Nanobody variants against an Imm33 domain protein

The target is an immunity protein Imm33 domain-containing protein from Neisseriaceae.

Target sequence: MNAFAQALSSALDRCIATNTVAKQNRPVGFLYREAPVFENDSGWRFFSGDETDEYTDDPDNFSIVSLADIAKTNPETAALLSQPEGSAWELAEDGTFQTVADWQPQD

Starting nanobody, numbered sequentially along the chain: QLQLVESGGGLVQAGGSLRLSCTASGSSKFMGWFRQGPGKEREFVAVIMGSRGTTYYVDSVKGRFTISRDNAKNTLYLQMNSLKSEDTAVYYCAAIKISRNGRRYWGKGTRVTVSS

Structure prediction before any mutation:
């Protein structure tokens, strides 16, 4: 992580999570990082992993929450949060997060 | 595929105003404006999110720019007041989808030049 990205990361304490994670407290099963889209946005996006496409098509099913709060309730994700934009992980059957092969942010 | 067409850019003197429009080929409730100035990276300007239309702005434009939308016309607006030379950029409309595939749809951009 270069010094510019690290300075932004220290100020970027918010993220977006589906309400299954943010409000229903289901464990994170999928996460990725993209370029920020609001002030103090870390770029991290969190999903329980069982959401339908219909559910995620509606921005009202998401919340802006503290990145630290997600990490506290999902400590297995904490080690991943320093990873750069374009990073994506999925919870495998063995309980570990694995990189998602060939995942690319659509631009 | 969602298509976005910006309009309204042009040359304007500092202190002036300009209104950008972006027409979308379909409905999107998470849209925004980004800009890329000369020799700079593309940066967030303003977004509008959700059915309630919650708005977010970068600090440098707060109080001067207003994002709004007309859902009946699938059109996003950016009202830019009190323009400064540092606002000179190509402005891009974006539609943002937060999903497993992580998609953003971009327009081709509209140029805004603010002269002193």
């Amino acid at each position: 992580m270069n010094a510019f990205a690290q300075a932004l990361s220290s100020a970027l304490d918010r993220c977006i999570a589906t309400n299954t994670v943010a409000k229903q407290n289901r464990p994170v099963g999928f996460l990725y990082r993209e370029a920020p889209v609001f002030e103090n946005d870390s770029g991290w996006r969190f999903f329980s992993g069982d959401e339908t496409d219909e559910y995620t098509d509606d921005p009202d099913n998401f919340s802006i929450v503290s990145l630290a709060d997600i990490a506290k309730t999902n400590p297995e994700t904490a080690a991943l949060l320093s990873q750069p934009e374009g990073s994506a992980w999925e919870l495998a059957e063995d309980g570990t997060f694995q990189t998602v092969a060939d995942w690319q942010p659509q631009d | 595929q969602l298509q976005l067409v910006e309009s309204g850019g042009g040359l304007v003197q500092a202190g002036g105003s300009l209104r950008l429009s972006c027409t979308a080929s379909g409905s999107s409730k998470f849209m925004g404006w980004f800009r890329q100035g000369p020799g700079k990276e593309r940066e967030f300007v303003a977004v509008i999110m959700g059915s309630r239309g919650t708005t977010y702005y970068v600090d440098s434009v707060k109080g001067r720019f207003t994002i709004s939308r007309d859902n009946a016309k699938n059109t996003l607006y950016l009202q830019m007041n009190s323009l400064k030379s540092e606002d000179t950029a190509v402005y891009y409309c974006a539609a943002i989808k937060i999903s497993r595939n992580g998609r953003r749809y971009w327009g081709k951009g509209t140029r805004v030049t603010v002269s002193s």

All structures and binding effects here are computed rather than measured, and may be mistaken.

Does N101R make the binder less effective at binding the target? No, it is predicted to be more effective. The binder's Asn101 only grazes target Trp103, Gln104 and Gln106. Arg101 hydrogen-bonds to the backbone of Gln104, rests against Gln106 and pairs backbones with it. This firmer hold on the target's tail probably outweighs the lost salt bridge from binder Lys97 to target Asp57. The mutation is kept.

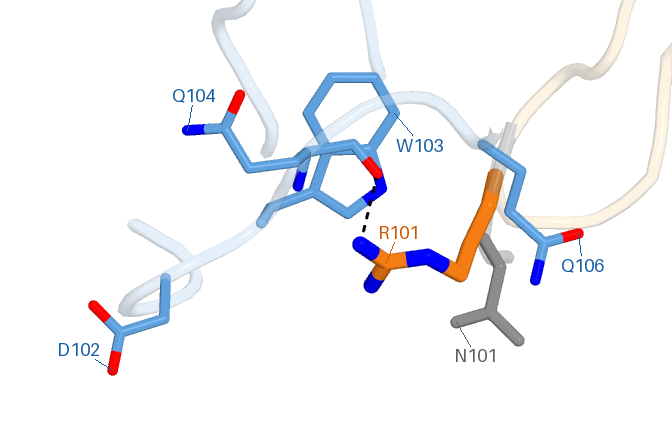
N101R beside target Trp103, Gln104 and Gln106, with the old side chain gray, the new one orange and target residues blue. Here and below, any dashes link polar atoms that lie close in one sampled model; the text follows the consensus of the predictions, so the two can differ.

If S99D were the only difference from the best design so far, would binding stay the same? No, it is predicted to decrease. Both residues hydrogen-bond to target Tyr32 through their backbone, but with Asp99, binder Ile98 and Gly102 lose their own bonds to Tyr32. A negative charge near target Asp57 may unsettle the loop. Ser99 stays.

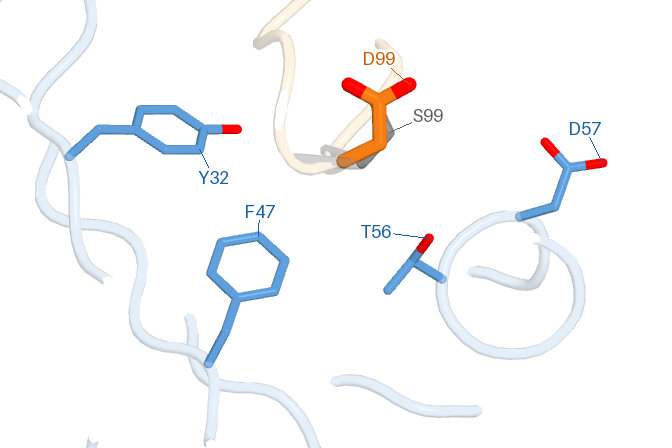
S99D near target Tyr32, Phe47 and Asp57.

Is the variant with F30N and S99G a poorer binder? Yes, it is predicted to be far poorer, and is dropped. Binder Phe30 had lain against target Val37 and Pro59, a nonpolar patch that probably suits asparagine badly. The variant cannot be placed reliably, however, and this step does not separate the mutations.

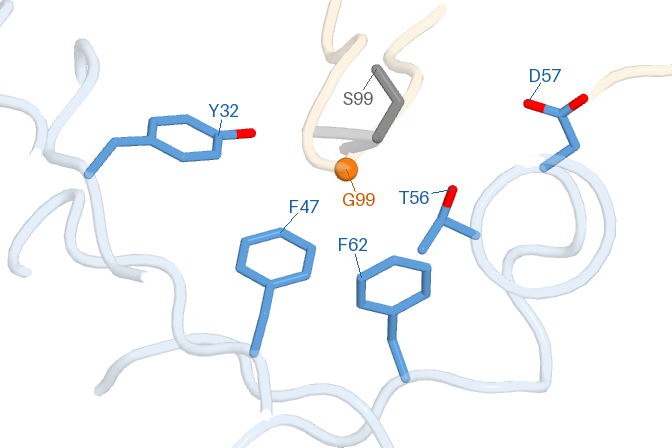
S99G near target Tyr32, Phe47 and Thr56.

How do K97Y, I98Q and R103L alter the interaction? The predicted interaction is greatly diminished, with no dependable model of the complex. Binder Ile98 had nestled against target Ile16, Arg45 and Phe62, where polar glutamine may fit poorly. Removing the binder's positive charges near target Asp57 and Gln106 could also matter. None is kept.

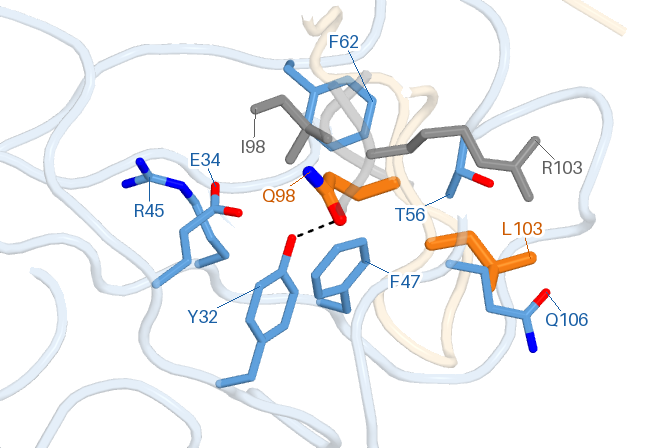
I98Q and R103L with target Arg45, Phe62 and Gln106.

Do I98L and S99V make the binder less effective? Yes, far less in the prediction, so both are discarded. No trustworthy structure emerges. Leucine is as hydrophobic as isoleucine but branches differently, while valine adds bulk where the binder's backbone meets target Tyr32. Either change of shape might spoil a close fit.

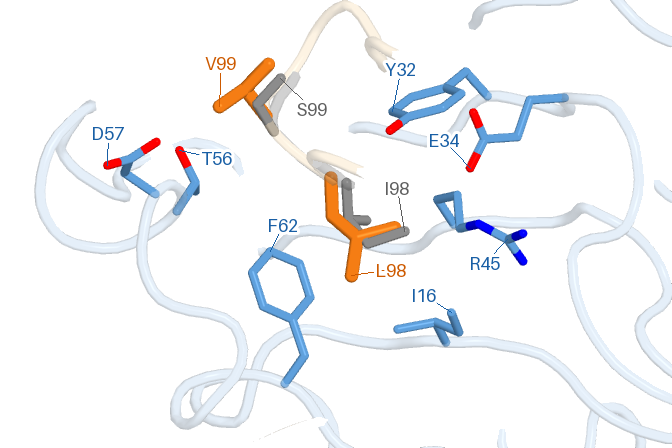
I98L and S99V with target Ile16, Tyr32 and Phe62.

If G50R were the only change, would binding stay the same? No, it is expected to fall sharply, and the binder's placement becomes uncertain. Binder Gly50 just brushes target Pro59 and Asp60. Arginine might seem a natural partner for that aspartate, but the site may lack room or need glycine's backbone flexibility. Gly50 stays.

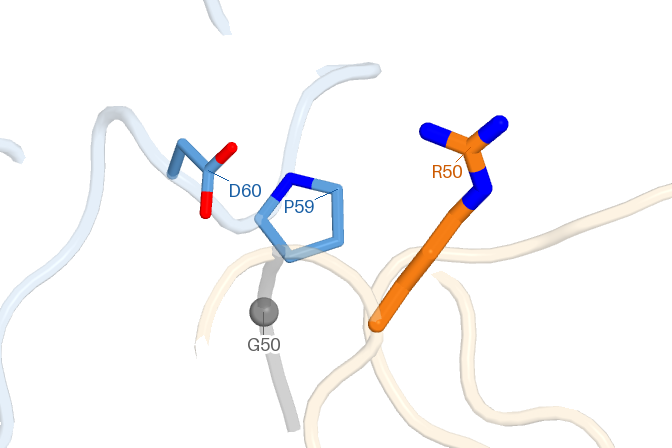
G50R laid onto the earlier design's pose, beside target Pro59 and Asp60.

Is a variant combining G50R with R100E a poorer binder? Yes, far poorer by prediction, and it is set aside without a reliable structure. Binder Arg100 had touched target Phe30 and formed a salt bridge with Asp53, which glutamate would tend to repel. Since G50R alone is already very damaging, the cost of R100E remains unknown.

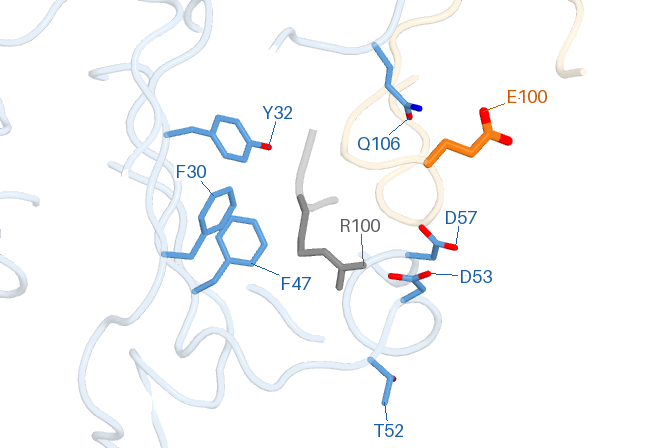
R100E laid onto the earlier design's pose, near target Phe30, Tyr32 and Asp53.

What do I98Y, R100Y and R103N do to the interaction? They greatly weaken it in the model, leaving no credible bound arrangement. Tyrosine may be too large for the space beside target Ile16 and Phe62, and losing both arginines removes positive charge facing an acidic target. The causes cannot be separated, and none of the mutations is retained.

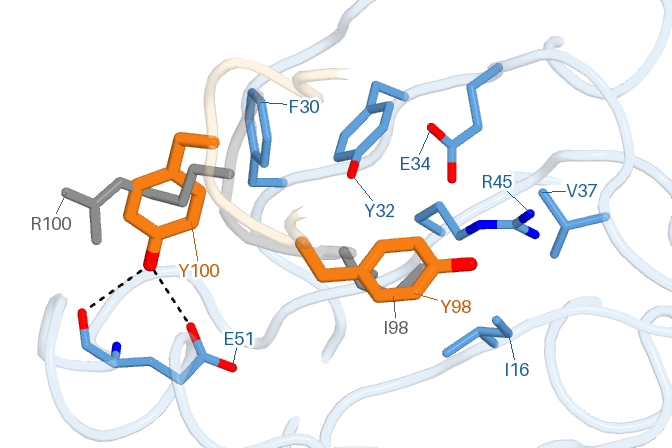
R100Y and I98Y with target Ile16, Phe30 and Arg45.

Do R101Y and R103H make the binder less effective? Yes, predicted binding is much weaker. Tyr101 keeps the backbone pairing with target Gln106 but lacks arginine's bond to Gln104, while His103 adds a hydrogen bond to Gln106. Binder Ile98 and Gly102 lose their bonds to target Tyr32, yet salt bridges form elsewhere, so the contacts do not fully explain so large a drop. Both arginines stay.

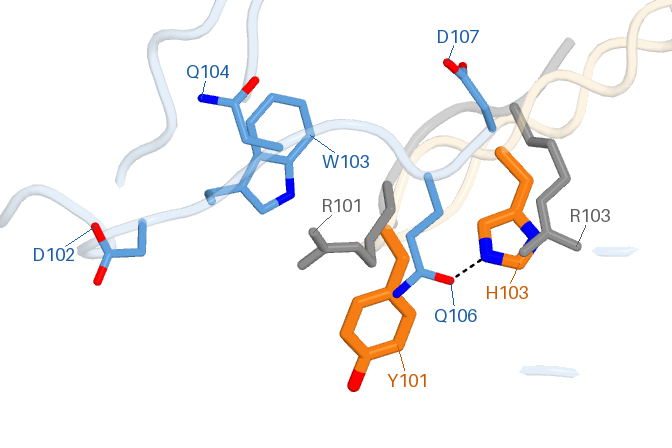
R101Y and R103H beside target Gln104, Gln106 and Asp107.

If S99G, R101N and G102A were the only differences, would binding stay the same? No, it is predicted to increase. Ala102 gives up glycine's hydrogen bond to target Tyr32 and leans on that residue instead, still pairing backbones with Gln106. Gly99 keeps its bond to Tyr32, the restored Asn101 makes little contact, and binder Lys97 regains its salt bridge with target Asp57. The added methyl group and a more flexible position 99 may seat the loop better, though neither is tested alone. All three mutations carry forward.

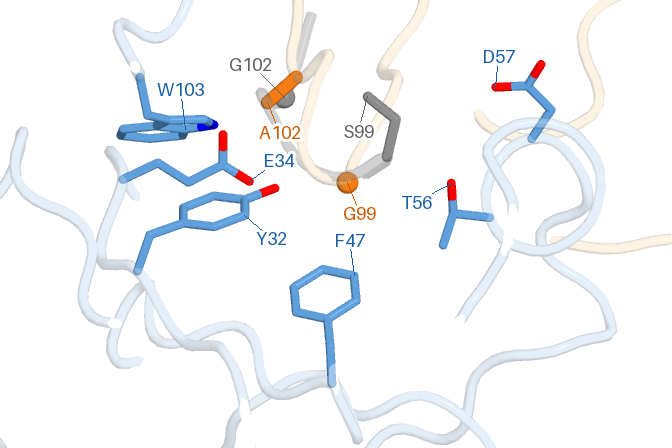
G102A and S99G with target Tyr32, Phe47 and Trp103.

Is the R104L variant a poorer binder than the best design so far? Yes, it is computed to be far poorer, with no settled position on the target. Binder Arg104 had formed a salt bridge with target Glu34 and hydrogen bonds to the backbones of Ala35 and Gln106. Leucine's side chain offers neither charge nor a hydrogen-bond donor, which probably explains the loss. It is rejected.

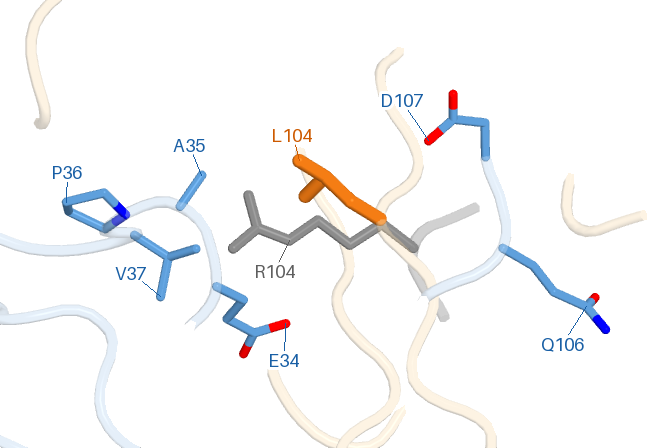
R104L beside target Glu34, Ala35 and Gln106.

How does K29W alter the interaction? The modelled interaction is greatly diminished. Binder Lys29 lies against target Pro59, whereas tryptophan hardly reaches it. Binder Phe30 also loses contact with target Val37, and binder Met49 shifts from Pro59 to Ile64. The bulky ring may displace this edge of the interface, although these changes look modest for the effect. Lys29 stays.

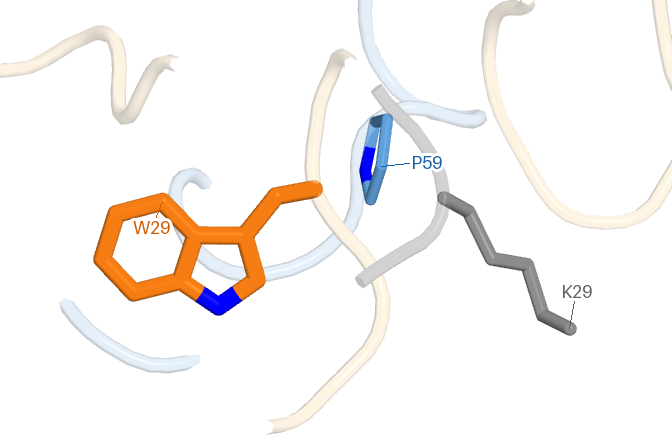
K29W beside target Pro59.

Do M49R, R52K and T54I make the binder less effective? Yes, it is predicted to be far less effective. Binder Met49 had rested on target Pro59; arginine instead hydrogen-bonds to that residue's backbone and touches Ile64. Binder positions 52 and 54 have no lasting target contact before or after. Placing a charge on a nonpolar patch may be costly, but the contacts give no clear explanation. The variant is dropped.

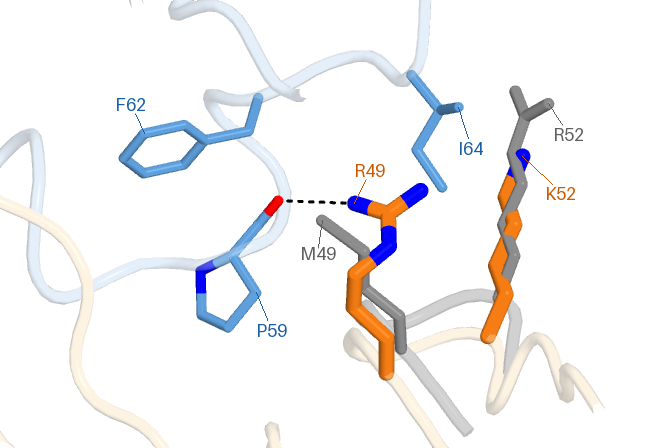
M49R and R52K with target Pro59, Phe62 and Ile64.

With K29T, V47W and R104K together, would binding stay the same? No, it is expected to decrease steeply. Thr29 gains a hydrogen bond to the backbone of target Thr56, and Trp47 presses on Val37 and Phe38. However, Lys104 makes no salt bridge with target Glu34 here, and binder Phe30, Phe34 and Phe44 all lose some packing. The new contacts may come at the price of shifting the binder. This combination is not kept.

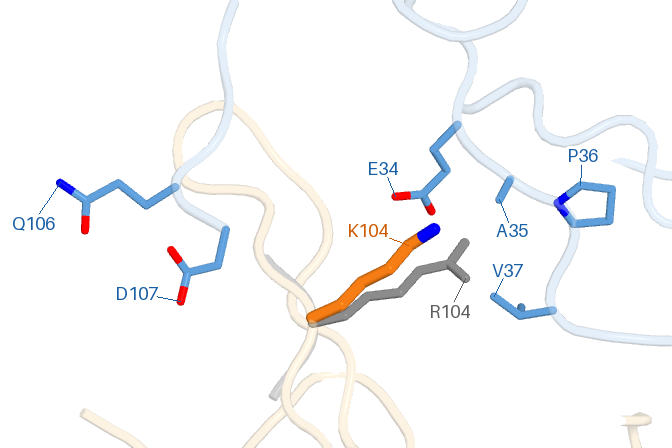
R104K near target Glu34, Ala35 and Asp107.

Is the variant with Y56D and R104K a poorer binder? No, it is predicted to be better, and both mutations are kept. Binder Tyr56 had lain against target Phe38 and Ile64. Asp56 still touches Phe38, and adds a salt bridge with Arg14 and a hydrogen bond to the backbone of Glu39. This time Lys104 preserves the links to target Glu34 and Gln106, losing the Ala35 contacts but avoiding arginine's close approach to the positive Arg45. Better charge matching at either site could account for the gain.

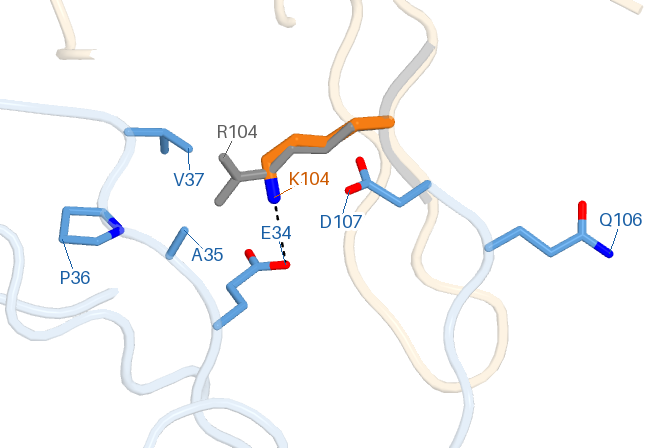
R104K with target Glu34, Ala35 and Gln106.

How do F30W, D56Y and K104R alter the interaction? It is predicted to weaken greatly. The reversions remove the salt bridge to target Arg14 and return a positive charge to the vicinity of Arg45. Binder Trp30 still touches target Ile16 and Pro59 but trades Val37 for Phe62. Undoing the previous step probably explains part of the drop, and the larger ring may add to it. None is adopted.

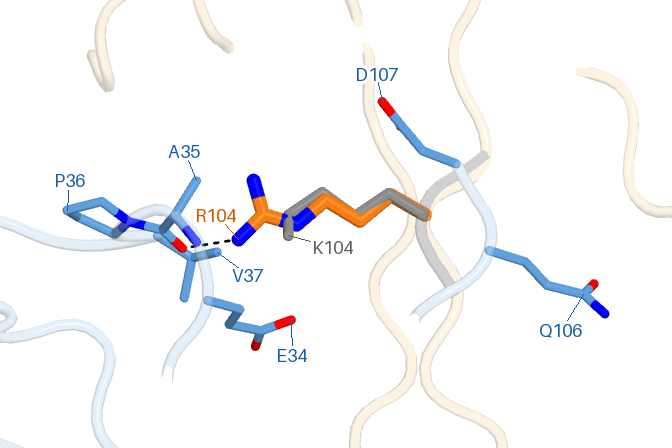
K104R beside target Glu34, Ala35 and Gln106.

Do V47L, I96N and R103Y make the binder less effective? Yes, far less by prediction, and the complex cannot be modelled with confidence. Binder Ile96 had covered target Val37, binder Arg103 had hydrogen-bonded to Gln106, and binder Val47 had only skimmed Val37 and Phe38. Polar asparagine on a hydrophobic patch is one plausible cause, but it is not isolated. The variant is discarded.

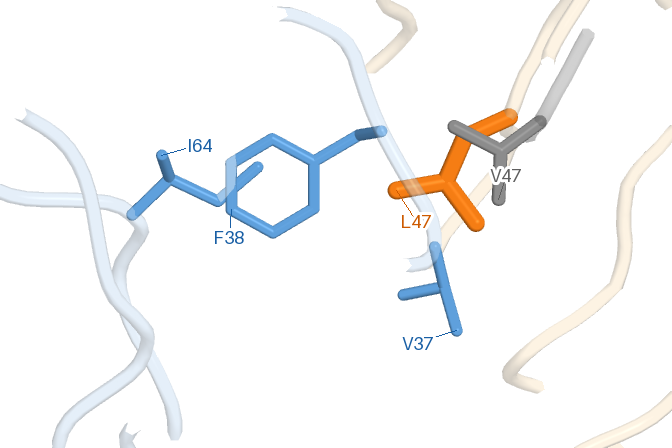
V47L near target Val37, Phe38 and Ile64.

The best design overall carries Y56D, S99G, G102A and R104K. It is predicted to bind far better than the start, with a confidently modelled interface.

Final sequence: QLQLVESGGGLVQAGGSLRLSCTASGSSKFMGWFRQGPGKEREFVAVIMGSRGTTDYVDSVKGRFTISRDNAKNTLYLQMNSLKSEDTAVYYCAAIKIGRNARKYWGKGTRVTVSS

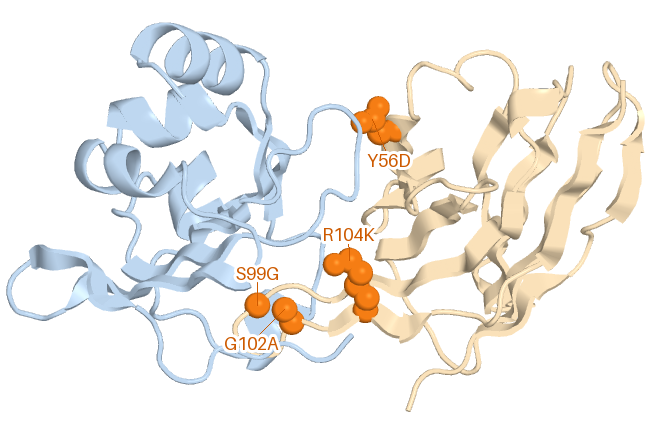
The final complex, with the target pale blue, the binder pale orange and side chains that differ from the start as orange spheres.

The predictions favor a binder that covers the target's nonpolar surface with well-fitting hydrophobic side chains: binder Phe30, Phe34, Phe44 and Ile96 around target Val37, Ile98 against target Ile16 and Phe62, and Met49 against target Ile64. They favor small residues at binder positions 99 and 102, close to target Tyr32, with the backbone at 102 and 104 pairing with target Gln106. Complementary charges complete the interface: binder Asp56, Lys97, Arg100 and Lys104 meet target Arg14, Asp57, Glu90 and Glu34, respectively.

Single mutations argue against tryptophan at binder position 29, arginine at 50, aspartate at 99 and leucine in place of the positive charge at 104. The predictions also disfavor polar replacements at 30, 96 and 98, though that evidence comes only from combined mutations.